# Nanobody design against a Flavobacterium T9SS sorting domain

The target is a T9SS sorting signal type C domain-containing protein from an unclassified Flavobacterium, and the sequence used may be just one domain of it. The binder is a 121-residue nanobody (VHH). All structures and binding outcomes here come from computation, and none has been measured.

Target sequence: TNPVFNSNQVIIYKNPSNDFVINTGNAIMSIVKVFDIRGRLIQEKKAINANHTIINVGDTNEVLLVQITSQDGVVVTKKVIR

Starting design: QVQLQESGGGLVQPGGSLRLSCAASGRTFRRYPVSWFRQAPGKEREFVAVAGKGDAENFYADSVQGRFTVSRDDAKNTVYLQMNSLKPEDTAVYYCAILGARYRYGDGNYWGQGTQVTVSS

Co-folded model of the target and the binder:
């Protein structure tokens, strides 16, 4: 059976090195894109092929839009503070 | 490719309500969350809301939380932005967008042409 991929299963937190750590549970990510509040692409990581990845976007108080695409093509977006 | 067209803008008094529509063409709409942005004169474009796909989470900018509601009708390829308790600071051109849509050979961002919302007495 294929794992379910939805926004409730995506966990994003900041580690001590100021990186965003993304965990998608049982689902496998292929691509992560990070957009600022103006809609500009500020970071992208492709070919992840894992349920865990780390993305550095620097420090800011601004809200970011983190778009995560699963291996099956399901796309979710999360709001996070940098 | 996808094309997006906003509608439903207009002039409304403070405290009023307005419902915007974002009609999409093409199959890409059904795979992606749809975002709303707005741009007031002399300001940079700013995030307003995301309409998640299916049961996915909708979320909002702090400035509109509790006043604006997004919804989507996948059968009609349309997303709605219900704006209640409108304030003069909500005056802007409102855009819908599908960000980061996957092409066969690359990614793309798709923006509508915008619809004007003016909140004034």
């Amino acid at each position: 059976t294929n794992p379910v991929f939805n926004s409730n299963q995506v966990i994003i937190y900041k580690n001590p090195s100021n990186d965003f750590v993304i965990n998608t549970g049982n689902a496998i990510m292929s691509i992560v894109k990070v957009f600022d509040i103006r809609g500009r692409l500020i970071q992208e990581k492709k070919a992840i092929n894992a349920n865990h990845t780390i993305i550095n976007v620097g420090d800011t108080n601004e809200v970011l839009l983190v778009q995560i695409t699963s291996q099956d093509g399901v796309v979710v977006t999360k709001k996070v503070i940098r | 490719q996808v094309q997006l067209q906003e509608s439903g803008g207009g002039l409304v008094q403070p405290g009023g309500s307005l419902r915007l529509s974002c009609a999409a063409s093409g199959r890409t709409f059904r795979r992606y969350p749809v975002s709303w942005f707005r741009q007031a004169p002399g300001k940079e474009r700013e995030f307003v809301a995301v309409a998640g796909k299916g049961d996915a989470e909708n979320f909002y900018a702090d400035s509109v939380q509790g006043r604006f509601t997004v919804s989507r009708d996948d059968a009609k390829n349309t997303v709605y932005l219900q704006m209640n308790s409108l304030k003069p600071e909500d005056t802007a051109v409102y855009y819908c967008a599908i960000l980061g849509a996957r092409y066969r050979y690359g990614d793309g961002n798709y923006w509508g042409q915008g619809t004007q919302v003016t909140v004034s007495s």

Residues are numbered sequentially along each chain, without an antibody numbering scheme.

## How the starting design sits

The nanobody lies against several target strands and an adjoining loop, using its framework as well as its CDRs. The binder's framework residues Phe37, Glu44, Arg45 and Phe47 meet the target's Ile37–Gly39 loop. Here the binder's Glu44 forms a salt bridge with target Arg38, while its Phe47 makes a backbone hydrogen bond with target Ile37 and rests against target Leu65.

CDR2 and the neighboring Tyr60 cover the target's Thr77–Lys79 stretch and reach its Ser7. In CDR1, Tyr32 and Pro33 sit on target Val75. CDR3 meets the target's Lys33, Phe35 and Gln67, with the binder's Asp107 paired to Lys33 but also close to the like-charged target Glu44.

Each round applies one or more swaps to the best design so far and compares the result with it.

## The CDR loops around Ser7, Val75 and Lys33

Round 1 makes the swap A56I in CDR2, where the binder's alanine only grazes target Ser7. The variant ranks far worse than the starting design. It has no reliable modelled pose, so its contacts cannot be read. One possibility is that a bulky side chain, branched next to the backbone, does not fit this part of the loop.

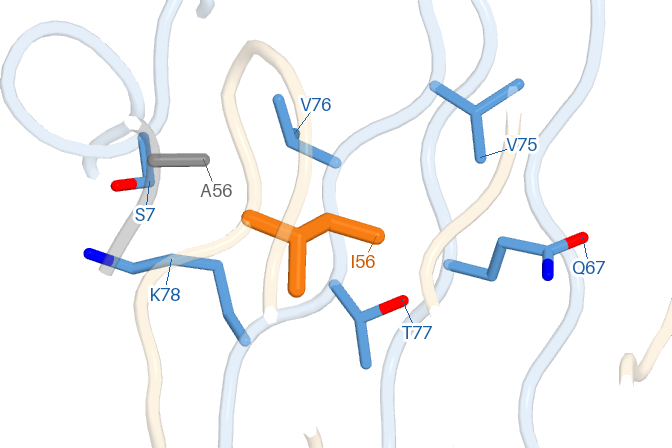
A56I laid onto the earlier pose near target Ser7 and Val75–Lys78, with the old side chain gray, the new one orange and target residues blue. Throughout, dashed lines are the polar contacts of just the one model drawn; a bond that most other predictions lack is treated as absent in the text.

Round 2 combines R31W, Y32G and G100A. The binder's Arg31 brushes target Val75, its Tyr32 rests on the same valine, and its Gly100 backbone hydrogen-bonds to target Lys33. Together the swaps are expected to reduce affinity greatly. The variant cannot be placed on the target with confidence, and with CDR1 and CDR3 changed at once, no single swap can be blamed.

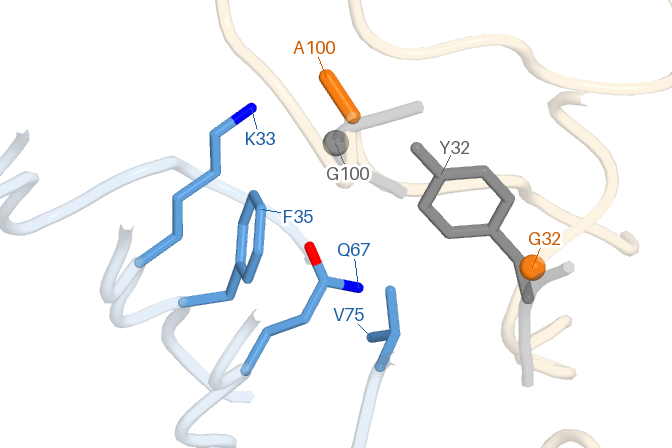
G100A and Y32G with target Lys33, Phe35, Gln67 and Val75.

In round 3, P33D replaces the CDR1 proline that lies against target Val75. This is predicted to be very harmful, and no trustworthy pose emerges. Proline offers a nonpolar ring and restrains the backbone, so aspartate probably costs some loop rigidity while putting a charge beside a hydrophobic side chain.

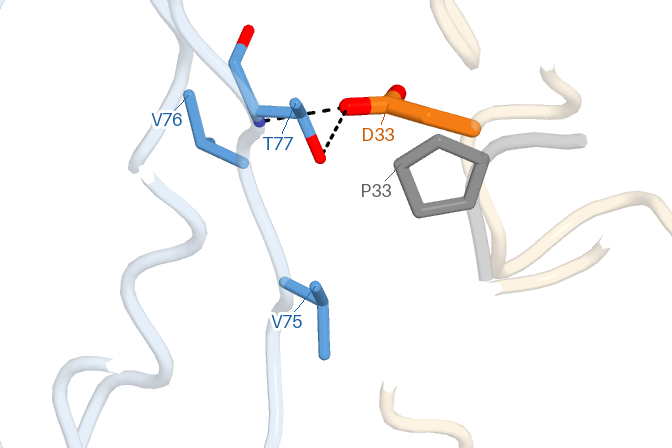
P33D beside target Val75, Val76 and Thr77.

Round 4 tries R31H, R102Y and N109D, all at binder positions with only glancing contacts. Arg31 is near target Val75, Arg102 near target Ile31, and Asn109 near target Phe35 and Gly39. The result is expected to be a much weaker binder, with no dependable pose. The set removes two positive charges and adds a negative one, but such light contacts do not explain the loss.

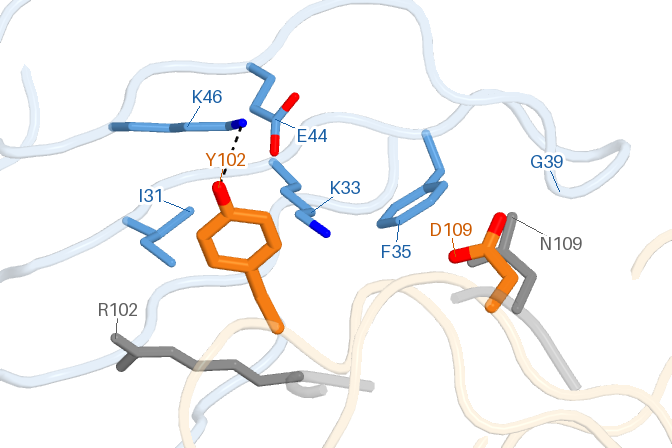
R102Y and N109D with target Ile31, Lys33, Phe35, Gly39, Glu44 and Lys46.

Round 5 tests R31F alone, changing the binder arginine that skims target Val75. It ranks far worse, again without a settled pose. Every variant with a ring at position 31 has fared badly, and here the swap is isolated. The arginine may support the shape or solvent exposure of CDR1, since its target contact seems too slight to account for this.

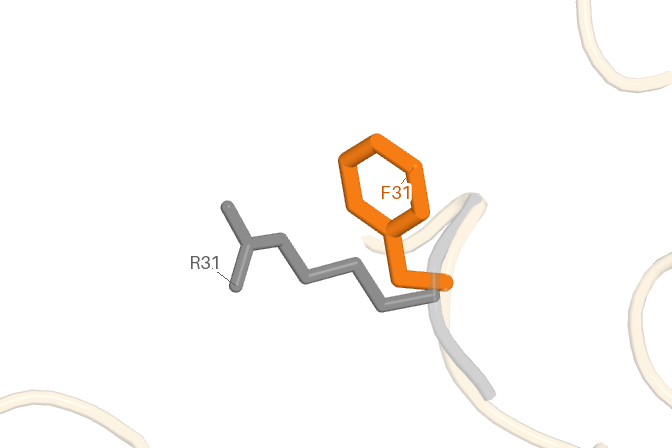
R31F, with no target residue close enough to be drawn.

Round 6 puts valine into each CDR with Y32V, A56V and L99V. The binder's Tyr32 covers target Val75 and its Ala56 is just within reach of target Ser7. Its Leu99 lies against target Phe35 and makes a backbone hydrogen bond to target Gln67. A large drop in affinity is predicted, and the pose is uncertain. A56V resembles round 1 in adding a branched side chain at 56, though either other swap could contribute.

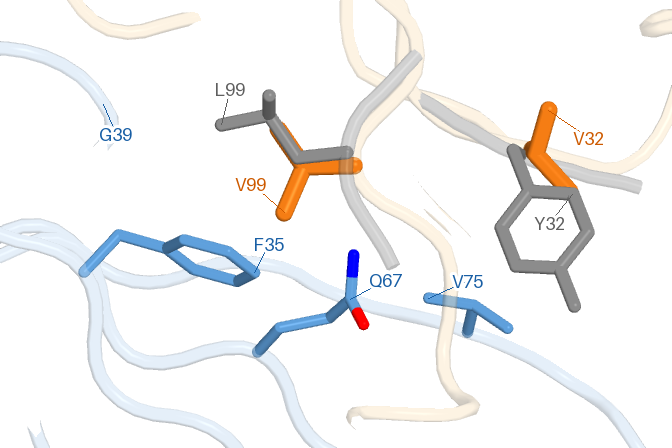
L99V and Y32V laid onto the earlier pose, with target Phe35, Gly39, Gln67 and Val75.

Round 7 brings together P33T, L99V and G100T. These alter the binder's proline on target Val75, its leucine on target Phe35 and Gln67, and its glycine bonded to target Lys33. The combination is predicted to be very harmful and yields no credible pose. Losing the proline would fit round 3, but the effects cannot be separated. The starting design remains the best design so far.

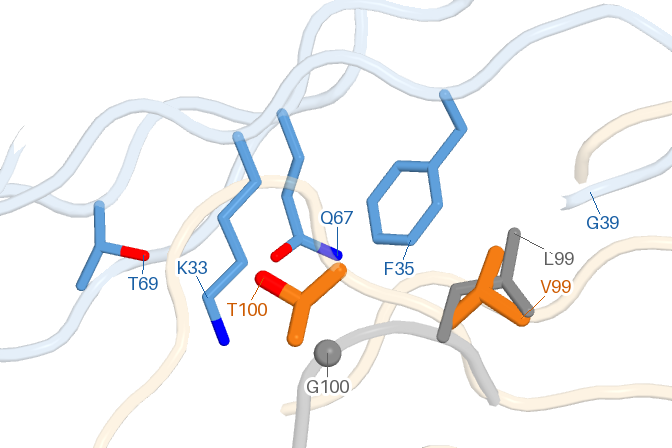
L99V and G100T laid onto the earlier pose, with target Lys33, Phe35, Gly39, Gln67 and Thr69.

## CDR2 along Thr77–Lys79 and Ser7

Round 8 makes the swap F59L. The binder's phenylalanine sits against target Leu65, Thr77, Lys78 and Lys79. Leucine is expected to enhance affinity greatly, and the variant becomes the best design so far. Leu59 keeps the contacts with Thr77–Lys79 and gives up the one with Leu65. A smaller, more flexible hydrophobic side chain probably lets CDR2 settle better against this strand, so a good fit can matter more than wide coverage.

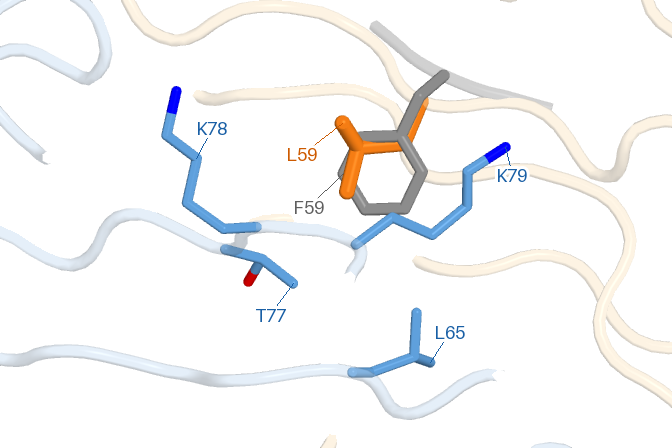
F59L against target Leu65, Thr77, Lys78 and Lys79.

In round 9, E57D shortens a binder glutamate that forms a salt bridge with target Lys78 and a backbone hydrogen bond to target Ser7. The variant ranks better, and E57D is carried forward alongside F59L. Asp57 loses the salt bridge, but it lies against target Asn6 and hydrogen-bonds to Ser7, including its backbone. The shorter acid seems to suit this polar patch, where close hydrogen bonds may be worth more than an exposed pair of long, mobile side chains.

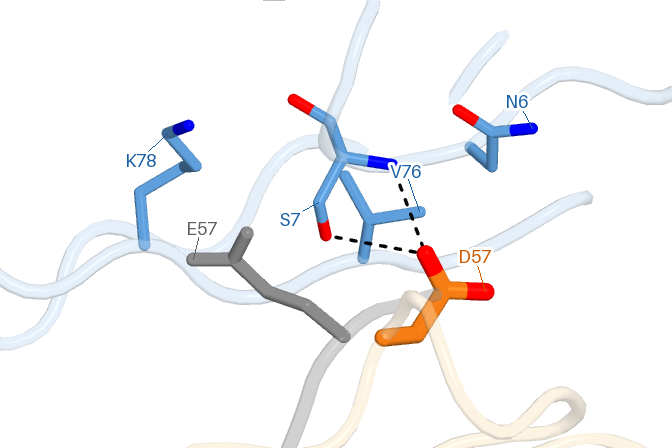
E57D with target Asn6, Ser7, Val76 and Lys78.

## The loops facing Lys33 and Val75

Round 10 introduces G100D at the CDR3 glycine whose backbone bonds to target Lys33. The swap is predicted to be harmless but no help, and it is not kept. Asp100 forms a salt bridge with Lys33 in place of the backbone bond. Elsewhere, the binder's Lys53 gains a hydrogen bond to the backbone of target Phe5 and a contact with target Val74. The gains and losses may simply cancel, and position 100 can evidently hold a side chain in this design.

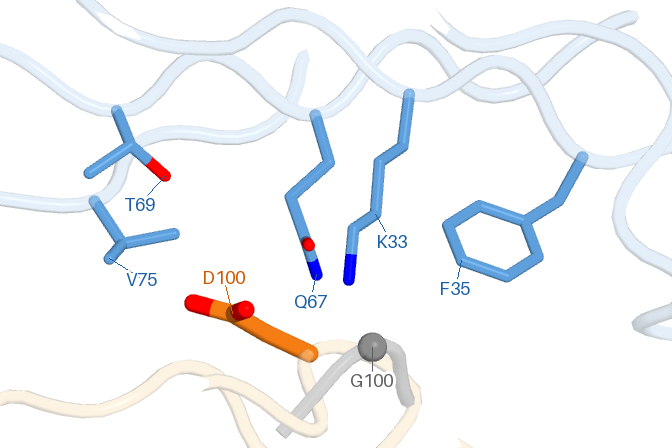
G100D with target Lys33, Phe35, Gln67, Thr69 and Val75.

Round 11 applies Y32D to the binder tyrosine resting on target Val75. Expected affinity stays about the same, and the tyrosine is retained. Asp32 has no lasting target contact, and a hydrogen bond from the binder's Asn109 to the backbone of target Gly39 also disappears. The tyrosine's packing therefore seems dispensable here, although the contacts do not show what offsets these losses.

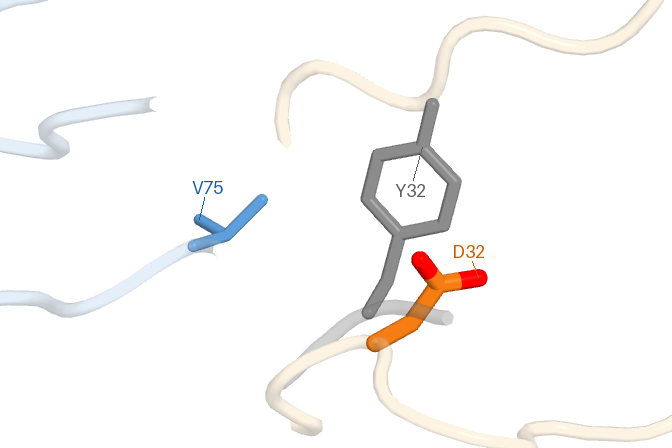
Y32D near target Val75.

Round 12 combines T28I and V34I in CDR1 with K53L in CDR2. None of the three old residues touches the target consistently. The variant is expected to be a stronger binder and becomes the best design so far, with all three swaps. Ile28 and Ile34 stay out of contact, while Leu53 lightly meets target Val75. A nonpolar neighbor may suit that valine, or the swaps may firm up the binder's loops, but the credit belongs to the set.

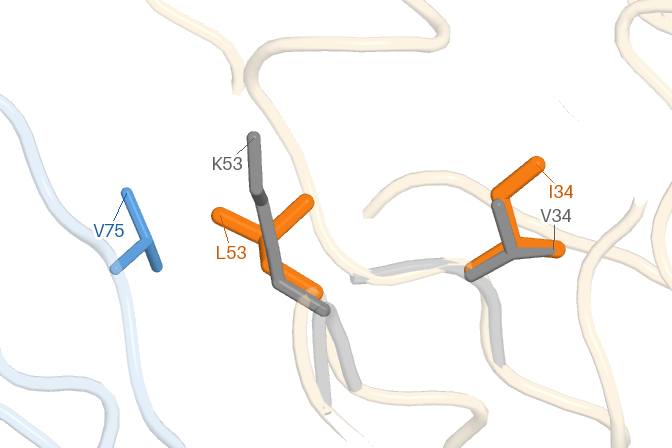
K53L and V34I near target Val75.

## CDR2 and the edges of the interface

Round 13 returns to A56I, now in a design where the binder's Ala56 backbone hydrogen-bonds to target Ser7. It ranks far worse. This time there is a pose to inspect, and Ile56 lies against target Val76 with its bond to Ser7 gone. The binder's Asp57 loses its contact with target Asn6 and its bond to the Ser7 backbone, and its Tyr32 comes off target Val75. The added bulk likely pushes CDR2 out of position, which fits the earlier isoleucine and valine variants.

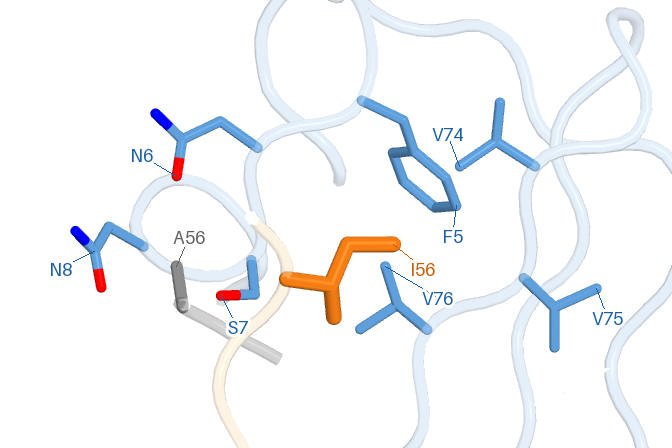
A56I with target Phe5–Asn8 and Val74–Val76.

In round 14, R104Y changes a CDR3 arginine that has no regular contact with the target. The ranking is essentially unchanged, so the swap is dropped. Tyr104 does not engage the target either, and the binder's Arg102 now lies near the like-charged target Lys46. Position 104 appears to be outside the working interface.

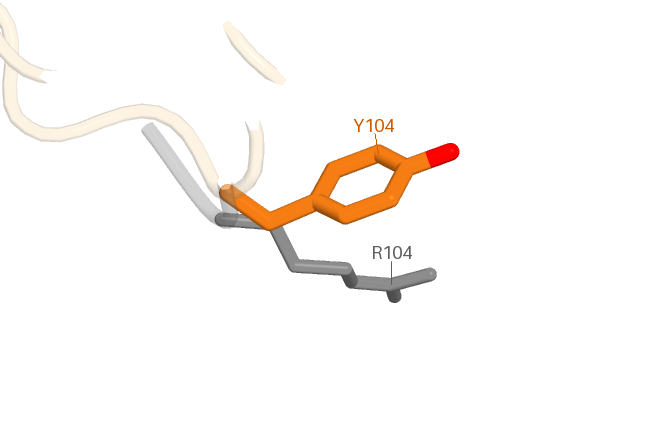
R104Y, with no target residue near enough to show.

Round 15 joins A56I with R104Y and Y105G. The binder's Ala56 bonds to target Ser7 through its backbone, while its Arg104 and Tyr105 make no stable contact. The set is expected to reduce affinity sharply. Ile56 again meets target Val76, and Asp57 again loses its hold on target Asn6 and the Ser7 backbone. Positions 104 and 105 remain clear of the target, and a regained salt bridge from the binder's Asp107 to target Lys33 does not compensate. A56I is the likely cause, since it does similar damage alone.

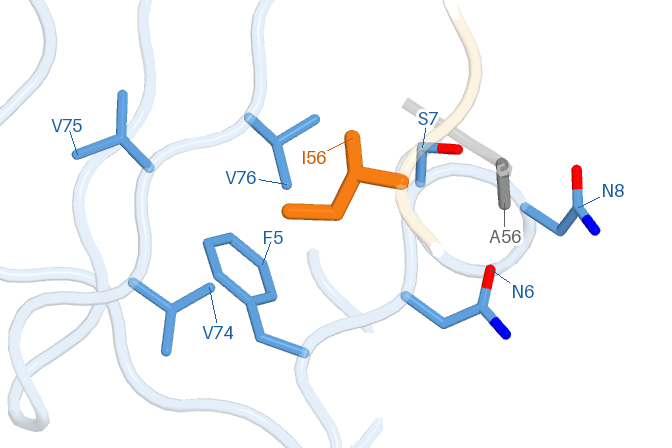
A56I among target Phe5, Asn6, Ser7, Asn8 and Val74–Val76.

Round 16 makes the swap G54N at a CDR2 glycine with no persistent target contact. It is predicted to be harmless, with no gain, and is not adopted. Asn54 also stays off the target. Asparagine can take many of the turn conformations that glycine does, which may explain the tolerance.

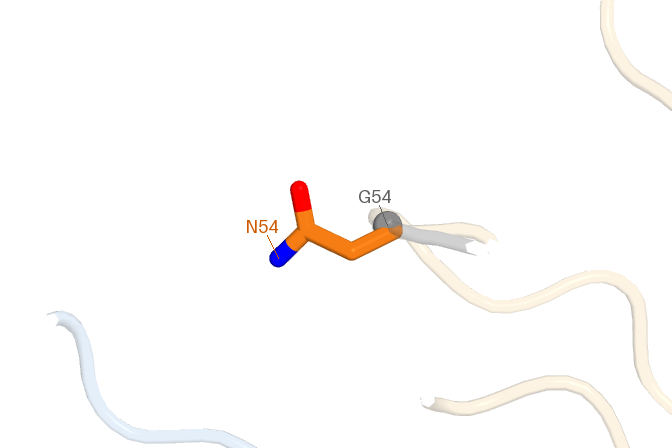
G54N, with no target residue within drawing range.

In round 17, N109L replaces the CDR3 asparagine that hydrogen-bonds to the backbone of target Gly39. The variant is expected to be a weaker binder. Leu109 makes no steady contact, and its side chain cannot hydrogen-bond. A neutral polar residue seems to suit this spot, although the bond also vanished in round 11 without a net cost and may not be the whole explanation.

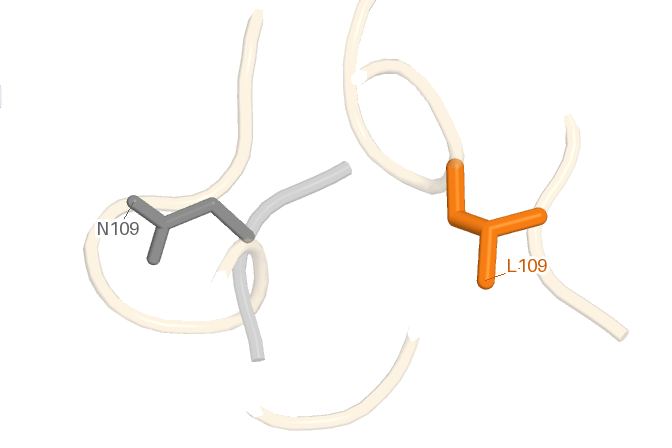
N109L, with the old binder laid onto the new pose and no target residue close enough to be drawn.

Round 18 tries Y32R, L53K and L99I. The binder's Tyr32 rests on target Val75 and its Leu53 grazes it, while its Leu99 contacts target Phe35 and bonds to Gln67. The variant ranks worse. Arg32 and Ile99 keep the contacts of the residues they replace, and Lys53 reaches target Val74 and the Phe5 backbone. However, the binder's Ala56 loses its bond to target Ser7. A shift in CDR2 may be responsible, but none of these swaps is tested alone.

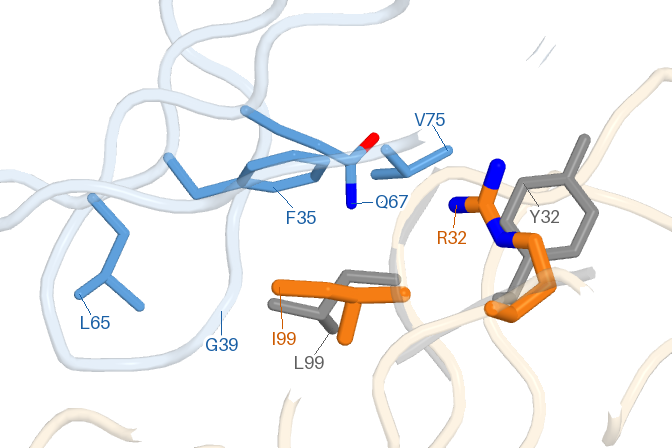
L99I and Y32R with target Phe35, Gly39, Leu65, Gln67 and Val75.

Round 19 applies I28V to a CDR1 isoleucine that stays clear of the target. No real change in affinity is predicted, and the isoleucine stays. Val28 makes no steady contact either, so the extra carbon appears to matter little.

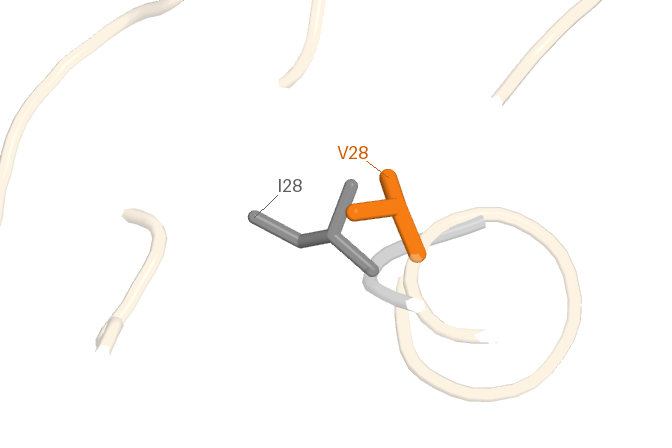
I28V, with no target residue close enough to appear.

## The final design

The best design overall is the one from round 12, carrying T28I, V34I, K53L, E57D and F59L. It ranks far better than the start, and its predicted interface is confident.

Final design: QVQLQESGGGLVQPGGSLRLSCAASGRIFRRYPISWFRQAPGKEREFVAVAGLGDADNLYADSVQGRFTVSRDDAKNTVYLQMNSLKPEDTAVYYCAILGARYRYGDGNYWGQGTQVTVSS

The framework keeps its hold on the target's Ile37–Gly39 loop and adds a salt bridge from the binder's Asp62 to target Lys79. The binder's Ala56 and Asp57 bond to target Ser7, and its Asn109 to target Gly39. The starting salt bridges to target Lys78 and Lys33 are absent.

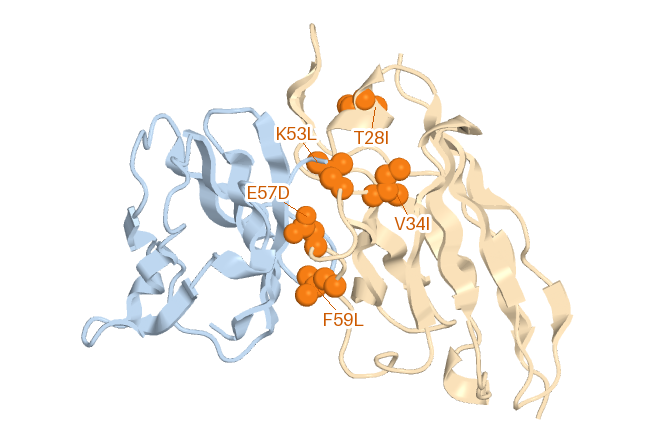
The whole final complex, with the target pale blue, the binder pale orange and side chains that differ from the start as orange spheres.

## What this target wants from a binder

The predictions favor a compact CDR2. That means leucine rather than phenylalanine at binder position 59 against target Thr77–Lys79, a short acid at 57 for target Asn6 and Ser7, and a small residue at 56. They also favor keeping the binder's Arg31, its Pro33 on target Val75 and its Asn109 beside target Gly39. Ile28, Ile34 and Leu53 are favored as a group.

The binder's Leu99 stays against target Phe35, though it is never changed alone. The framework contacts from Phe37, Glu44, Arg45, Phe47 and Tyr60 persist in the final model but are untested. Binder positions 28, 32, 54, 100 and 104 each tolerate a single swap once CDR2 is improved.

The predictions argue against bulky branched residues at binder position 56, rings at 31, aspartate at 33 and leucine at 109. They give no clear reward for adding a salt bridge to target Lys33, and favor preserving the close fit of CDR2 against Ser7 and Thr77–Lys79.